The target is a DUF4375 domain-containing protein from a Marinimicrobia bacterium, and the sequence used here may be just one domain of it. Its site is a mostly helical surface, edged by loops, where aromatic side chains mix with polar and charged ones.

The target's sequence is: MKKLIPILLTSFLCAQSGLSPVVAYWKTLNSSEKETFLFSYLTQVYETHTELKNSVGYGGFTEWYYNNRAELVYGIFDKLEDIKLSDLSKWVDEFYSYGEYANKPFFEALEFAYRFADAEGGSMYEKYENLKFEQIKPKSD

The starting design, a 64-residue minibinder with three helices, is: FEEKEEKRKEIIKEIFEQMEDDASYLSSKLQQFHKSGSISDFDYKIAFSIILRSFKNFLKALSQ

Modelled complex:
Amino acid sequence: MKKLIPILLTSFLCAQSGLSPVVAYWKTLNSSEKETFLFSYLTQVYETHTELKNSVGYGGFTEWYYNNRAELVYGIFDKLEDIKLSDLSKWVDEFYSYGEYANKPFFEALEFAYRFADAEGGSMYEKYENLKFEQIKPKSD
Amino acid sequence: FEEKEEKRKEIIKEIFEQMEDDASYLSSKLQQFHKSGSISDFDYKIAFSIILRSFKNFLKALSQ
């Protein structure tokens, strides 16, 4: 075992930067590990919503969880033949490559990745240019 | 090398569990529903358990 300093430093850096532990862990992964992470994350959300529905019913928090987590995951699973996990992981990396997004929660990166992976275009650059991402924010107050 | 890699993953998983930002966010939202009266005490405890167990299962899956 290496010294505990790397463990403490990692935790300290995450707290100092505001970077979530999930995002910090993601950034240590290689391509294959990122695909496994994505599949495990998607599965975890799917199963959580299923357990919530079965245990506490559809309304209230379960409905909020659907609208804010599970709906996206169901959409991704429905499109896995068309959208590869490798493509999603590349878009997650792209999301976190921007300084203003570096501190965003992983679910926001996943939402970005799904929208751009589903967009028209033959390349990341073309998909980025074709999305309304640059048109989302009105220029005026 | 293999032993070190397995220990590195175990350490990162422990840090991840302790710093559970996604679980903390979901728990905070669940607490808001509980405070508003939208969910009973009993259902609140069940949903909280589900969130924590789901998070632990996710981390366990990553270690395979």

Every structure and every shift in binding described here is computed by a model, and none is measured. Each candidate is built from, and compared with, the best design so far, called the template.

The binder's Ile12, in helix 1, rests against the target's Tyr25. If Ile12Trp were made, would binding suffer? No, it is predicted to hold steady, and the template stays. Trp12 finds no lasting contact, and the binder shifts: its Glu14 and Gln18 reach the target's Pro21 and Val22, while its Leu62 leaves the target's Tyr25. The gains may offset the losses.

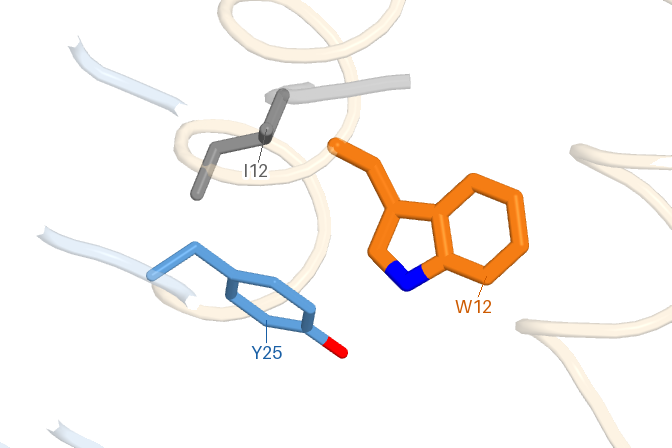
Ile12Trp near the target's Tyr25, with the old binder laid onto the new pose, the old side chain in gray, the new in orange and target residues in blue. These views use one predicted model apiece and draw its polar contacts as dashes; some don't hold up in repeat predictions, and the text doesn't count them.

The binder's Phe58, in helix 3, sits among the target's Phe37, Ser40, Tyr41 and Gln44. Does Phe58Tyr disrupt association? Yes, the predicted association weakens, and the change is dropped. The candidate cannot be placed reliably, but an added hydroxyl could be hard to accommodate in so enclosed a spot.

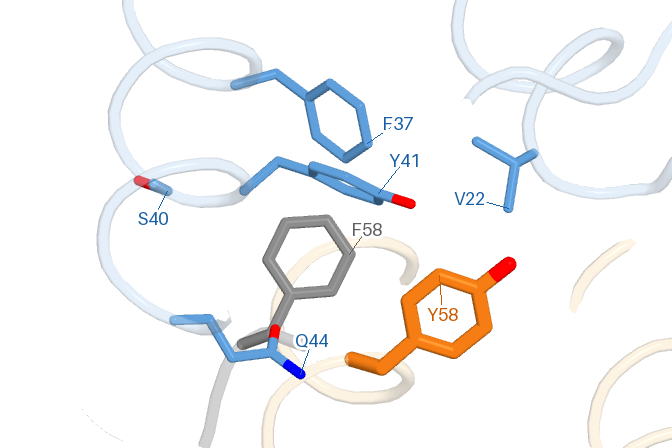
Phe58Tyr with the target's Val22, Phe37, Ser40, Tyr41 and Gln44.

The binder's Asp22, in helix 2, hydrogen-bonds to the target's Tyr41 and forms a salt bridge with its Arg69. True or false: the Asp22Tyr candidate and the template bind about equally? True, as modelled, and the template stands. Tyrosine cannot form that salt bridge, but the pose is too uncertain to show what might compensate.

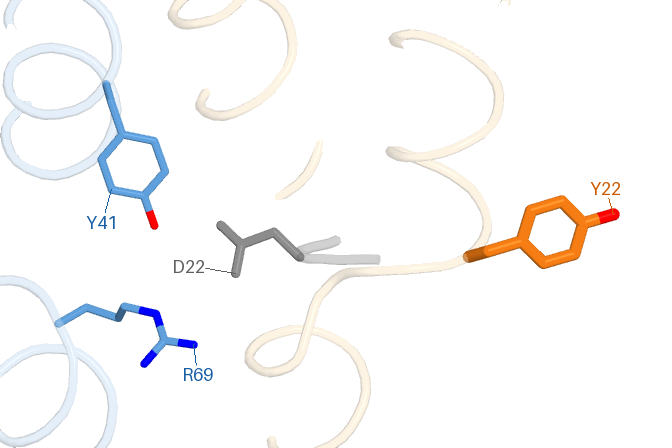
Asp22Tyr laid onto the earlier pose, beside the target's Tyr41 and Arg69.

The binder's Lys29, in helix 2, lies on the target's Trp64, and its Leu62, in helix 3, touches the target's Tyr25 and Phe37. Would binding suffer with Lys29Ile/Leu62Glu? Yes, it is predicted to, so neither change is kept. No dependable pose emerges. A shorter side chain at 29 or a charge beside aromatic rings at 62 could be responsible, and this candidate cannot separate them.

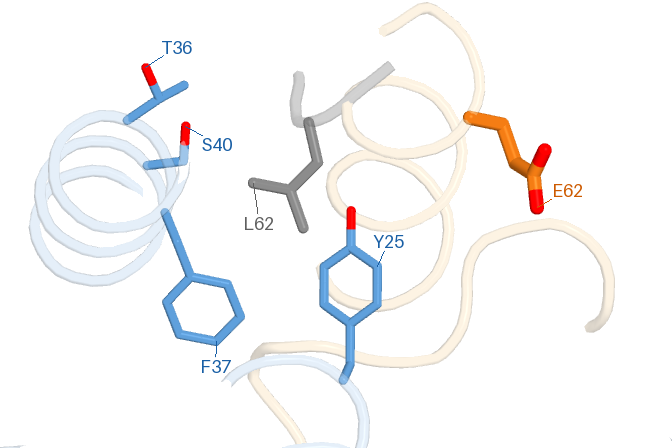
Leu62Glu laid onto the earlier pose, with the target's Tyr25, Thr36, Phe37 and Ser40.

The binder's Arg53, in helix 3, makes a salt bridge with the target's Glu51. Does Arg53Leu disrupt association? No, computed association is about the same, and the template is retained. Leucine cannot pair with a charge, so the bridge may contribute little, though an uncertain pose leaves that in doubt.

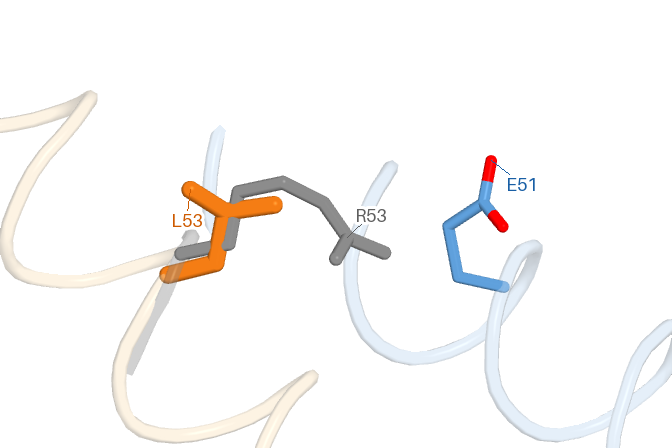
Arg53Leu beside the target's Glu51.

The binder's Arg8, in helix 1, has no lasting target contact, while its Leu30, in helix 2, meets the target's Phe61. Is it true that Arg8Lys/Leu30Phe binds about as well as the template? No, it is predicted to bind worse and is discarded. A larger ring might crowd Phe61, but the pose is unresolved and neither change is tested alone.

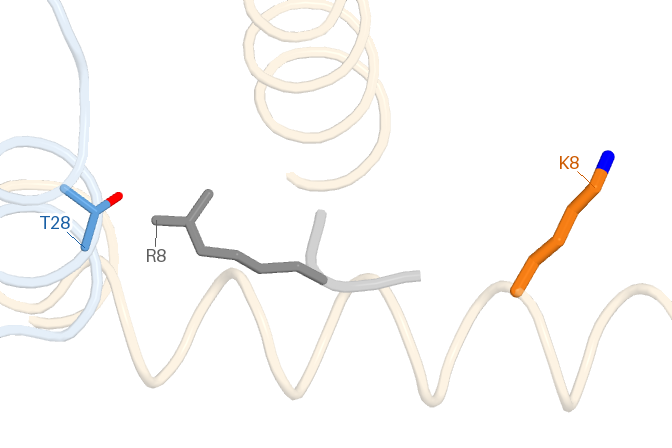
Arg8Lys laid onto the earlier pose, near the target's Thr28.

The binder's Leu62 still lies against the target's Tyr25 and Phe37. If Leu62Glu alone were made, would binding suffer? No, it is expected to stay level, and the template remains. In a shifted pose, Glu62 touches both rings and hydrogen-bonds to the target's Ser40, which may offset the cost of its charge. The earlier pair's setback therefore probably comes from Lys29Ile or from the combination.

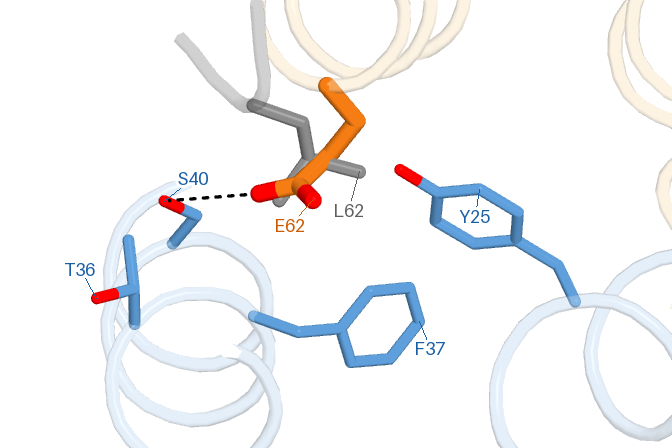
Leu62Glu with the target's Tyr25, Thr36, Phe37 and Ser40.

The binder's Ile11, in helix 1, touches the target's Ile7, while its Leu30 and Ile51, in helices 2 and 3, both meet the target's Phe61. Does Ile11Arg/Leu30Met/Ile51Val disrupt association? Yes, the model predicts weaker association, and all three changes are dropped. Disturbing the fit around Phe61 or putting a charge into a nonpolar contact could explain it, but there is no trustworthy pose to check.

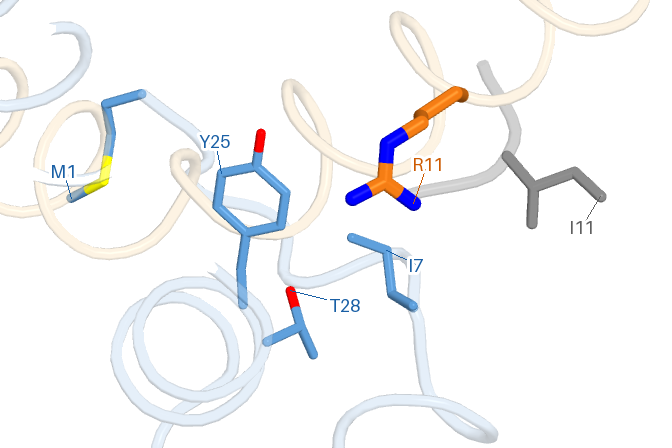
Ile11Arg with the target's Met1, Ile7, Tyr25 and Thr28.

The binder's Glu5, in helix 1, makes no stable contact with the target. True or false: Glu5Gln and the template bind about equally? True, by prediction, so the template is unchanged. Gln5 also stays clear of the target, which probably explains the indifference. The binder's Ile50 picks up the target's Thr48 without evident benefit.

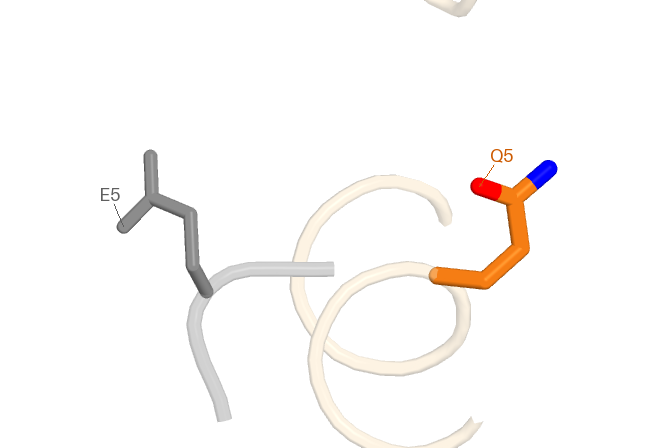
Glu5Gln with the old binder laid onto the new pose and no target residue close enough to draw.

The binder's Leu62 contacts the aromatic rings of the target's Tyr25 and Phe37. Would binding suffer if Leu62Phe put a third ring there? No, predicted binding is about even, and leucine stays. The candidate's placement is uncertain, so nothing shows whether the rings pack together.

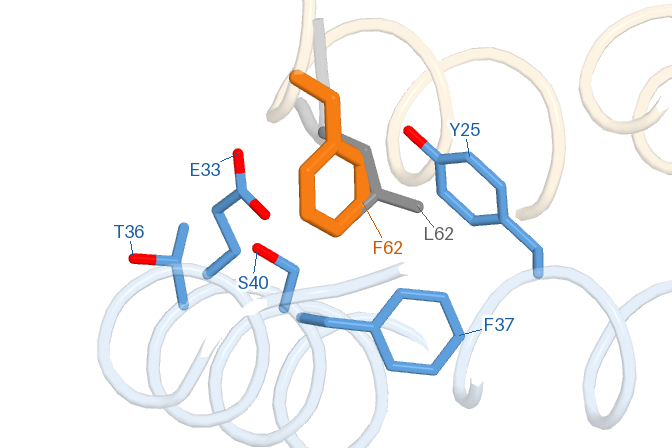
Leu62Phe with the target's Tyr25, Glu33, Thr36, Phe37 and Ser40.

The binder's Phe16, in helix 1, leans on the target's Pro21 and Val22. Does Phe16Asp disrupt association? No, predicted association improves greatly, and this candidate becomes the template. Asp16 itself holds no steady contact, but the pose shifts. The binder's Arg8 now lies against the target's Tyr25 and Thr28 and hydrogen-bonds to the Thr28 backbone. Losing the bulky ring plausibly lets helix 1 settle into a better position.

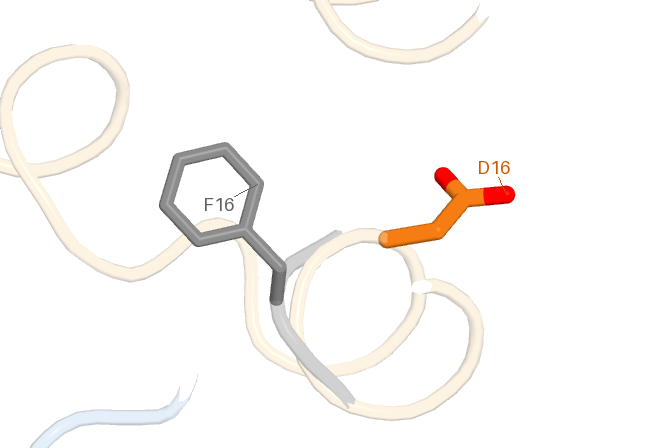
Phe16Asp with the old binder laid onto the new pose and no target residue near enough to draw.

In the new template, the binder's Glu20, in the loop after helix 1, touches the target's Pro21. Is it true that Glu20Gln binds about equally well? No, it is computed to bind worse and is set aside. Gln20 loses the contact. Since the two side chains are similar in size, the negative charge may help position this loop.

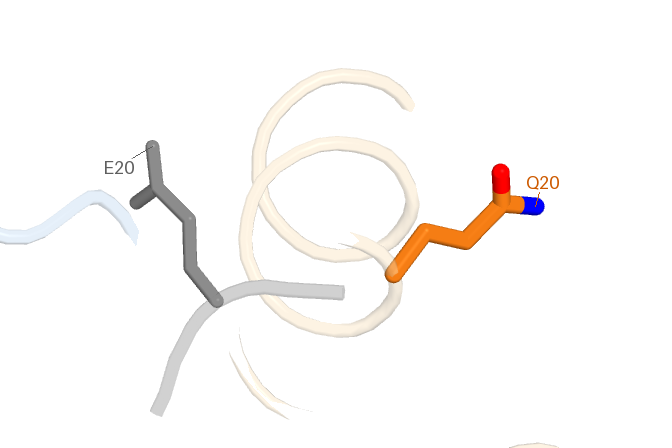
Glu20Gln with the old binder laid onto the new pose and no target residue within drawing range.

The binder's Leu62 now touches the target's Tyr25 and Phe37 and also hydrogen-bonds to that tyrosine through its backbone. If Leu62Phe were made on this template, would binding suffer? Yes, predicted binding falls, and leucine is kept. Phe62 touches both rings and the target's Ser40, but the pose moves, the backbone bond disappears and the binder's Glu20 leaves the target's Pro21. Bulk that the earlier template tolerates seems to unsettle this arrangement.

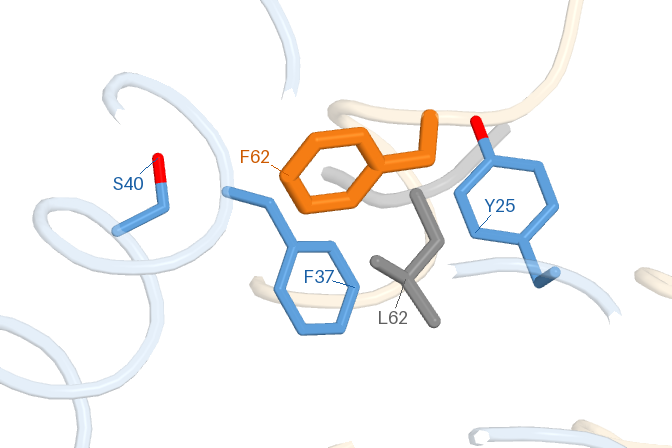
Leu62Phe with the target's Tyr25, Phe37 and Ser40.

The binder's Glu20 contacts the target's Pro21, and its Leu26, in helix 2, rests on the target's Trp64 and Tyr65. Does Glu20Asp/Leu26Val disrupt association? No, association is predicted to strengthen, and both changes enter the template. Asp20 keeps the negative charge, touches the target's Val22, and hydrogen-bonds to that residue's backbone and to the target's Ser20. Val26 retains both aromatic partners and adds the target's Arg69, while the binder's Ile50 gains the target's Thr48. Shorter side chains may allow a closer fit, though neither change can take the credit alone.

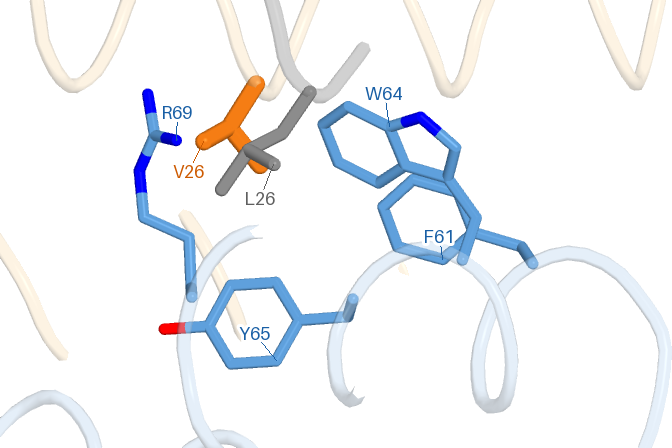
Leu26Val with the target's Phe61, Trp64, Tyr65 and Arg69.

In helix 1, the binder's Glu14 touches the target's Pro21, and its Ile15 touches Pro21 and Val22. In helix 3, its Ser54 hydrogen-bonds to the target's Thr48 and Gln44 backbone. True or false: Glu14Ile/Ile15Leu/Ser54His and the template bind about equally? False; the candidate is predicted to bind better and becomes the template.

Ile14 and Leu15 keep their predecessors' partners, while His54 lies against the target's Glu47 and Thr48 and hydrogen-bonds to its Glu51. The binder's Asp22 gains hydrogen bonds to the backbone of the target's Phe106 and Phe107, although its Asp20 loses those to Ser20 and Val22. A more nonpolar cover for Pro21 and histidine's longer reach could both help, but their effects are not separated.

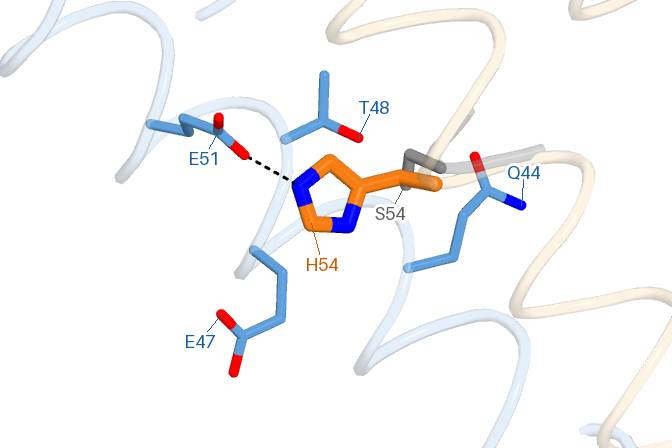
Ser54His with the target's Gln44, Glu47, Thr48 and Glu51.

The binder's own Tyr25, in helix 2, lies against the target's Trp64 and Arg69. Would binding suffer with Tyr25Ala? No, modelled binding improves, and the change is kept. Ala25 only grazes Arg69, and the binder's Asp22 loses its salt bridge to that residue, but the binder's Val26 and Lys29 both reach the target's Phe61. Removing the ring probably lets helix 2 sit closer.

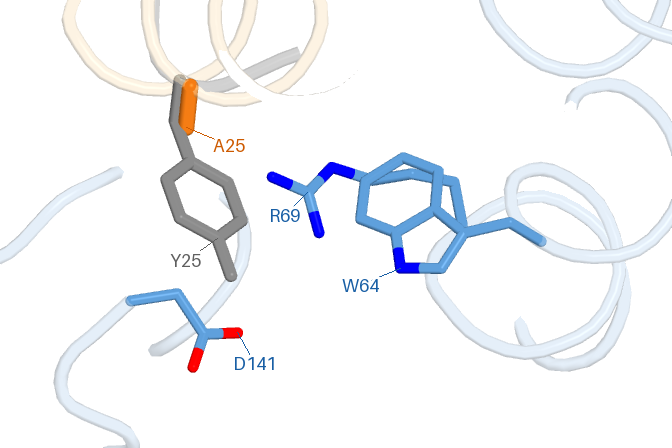
Tyr25Ala with the target's Trp64, Arg69 and Asp141.

This candidate is the best overall. It carries Glu14Ile/Ile15Leu/Phe16Asp/Glu20Asp/Tyr25Ala/Leu26Val/Ser54His, has a confidently modelled interface and is predicted to bind far better than the starting design.

Its sequence is: FEEKEEKRKEIIKILDEQMDDDASAVSSKLQQFHKSGSISDFDYKIAFSIILRHFKNFLKALSQ

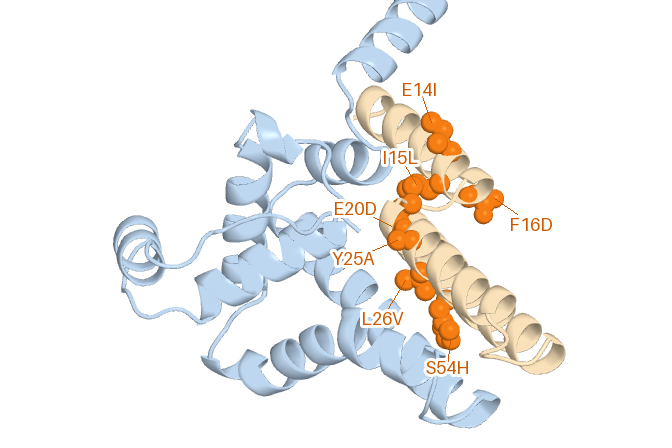
The whole final complex, with the target in pale blue, the binder in pale orange and side chains that differ from the start as orange spheres.

Against this target, the predictions favor nonpolar packing on three patches. The binder's Ile11, Ile12, Ile14 and Leu15 cover the target's stretch from Pro21 to Tyr25. Its Phe58 and Leu62 flank the target's Phe37. Its Val26, Leu30, Phe33 and Ile51, with the long chain of Lys29, gather around the target's Phe61, while Ile46 and Ile50 extend the contact to the target's Val56 and Leu52.

Polar groups complete the modelled interface. The binder's Arg8 reaches the target's Thr28 and Glu33, its Asp22 meets the target's Tyr41 and the backbone of Phe106 and Phe107, and its His54 bonds to the target's Glu51. The salt bridges made by binder residues 22 and 53 appear less important.

The predictions also favor aspartate at binder position 16, alanine at 25 and an acidic residue at 20. They argue against large rings at 16 and 25, tyrosine at 58 and, once helix 1 has resettled, phenylalanine at 62. An existing contact can be worth giving up when a smaller side chain lets the rest of a helix fit better.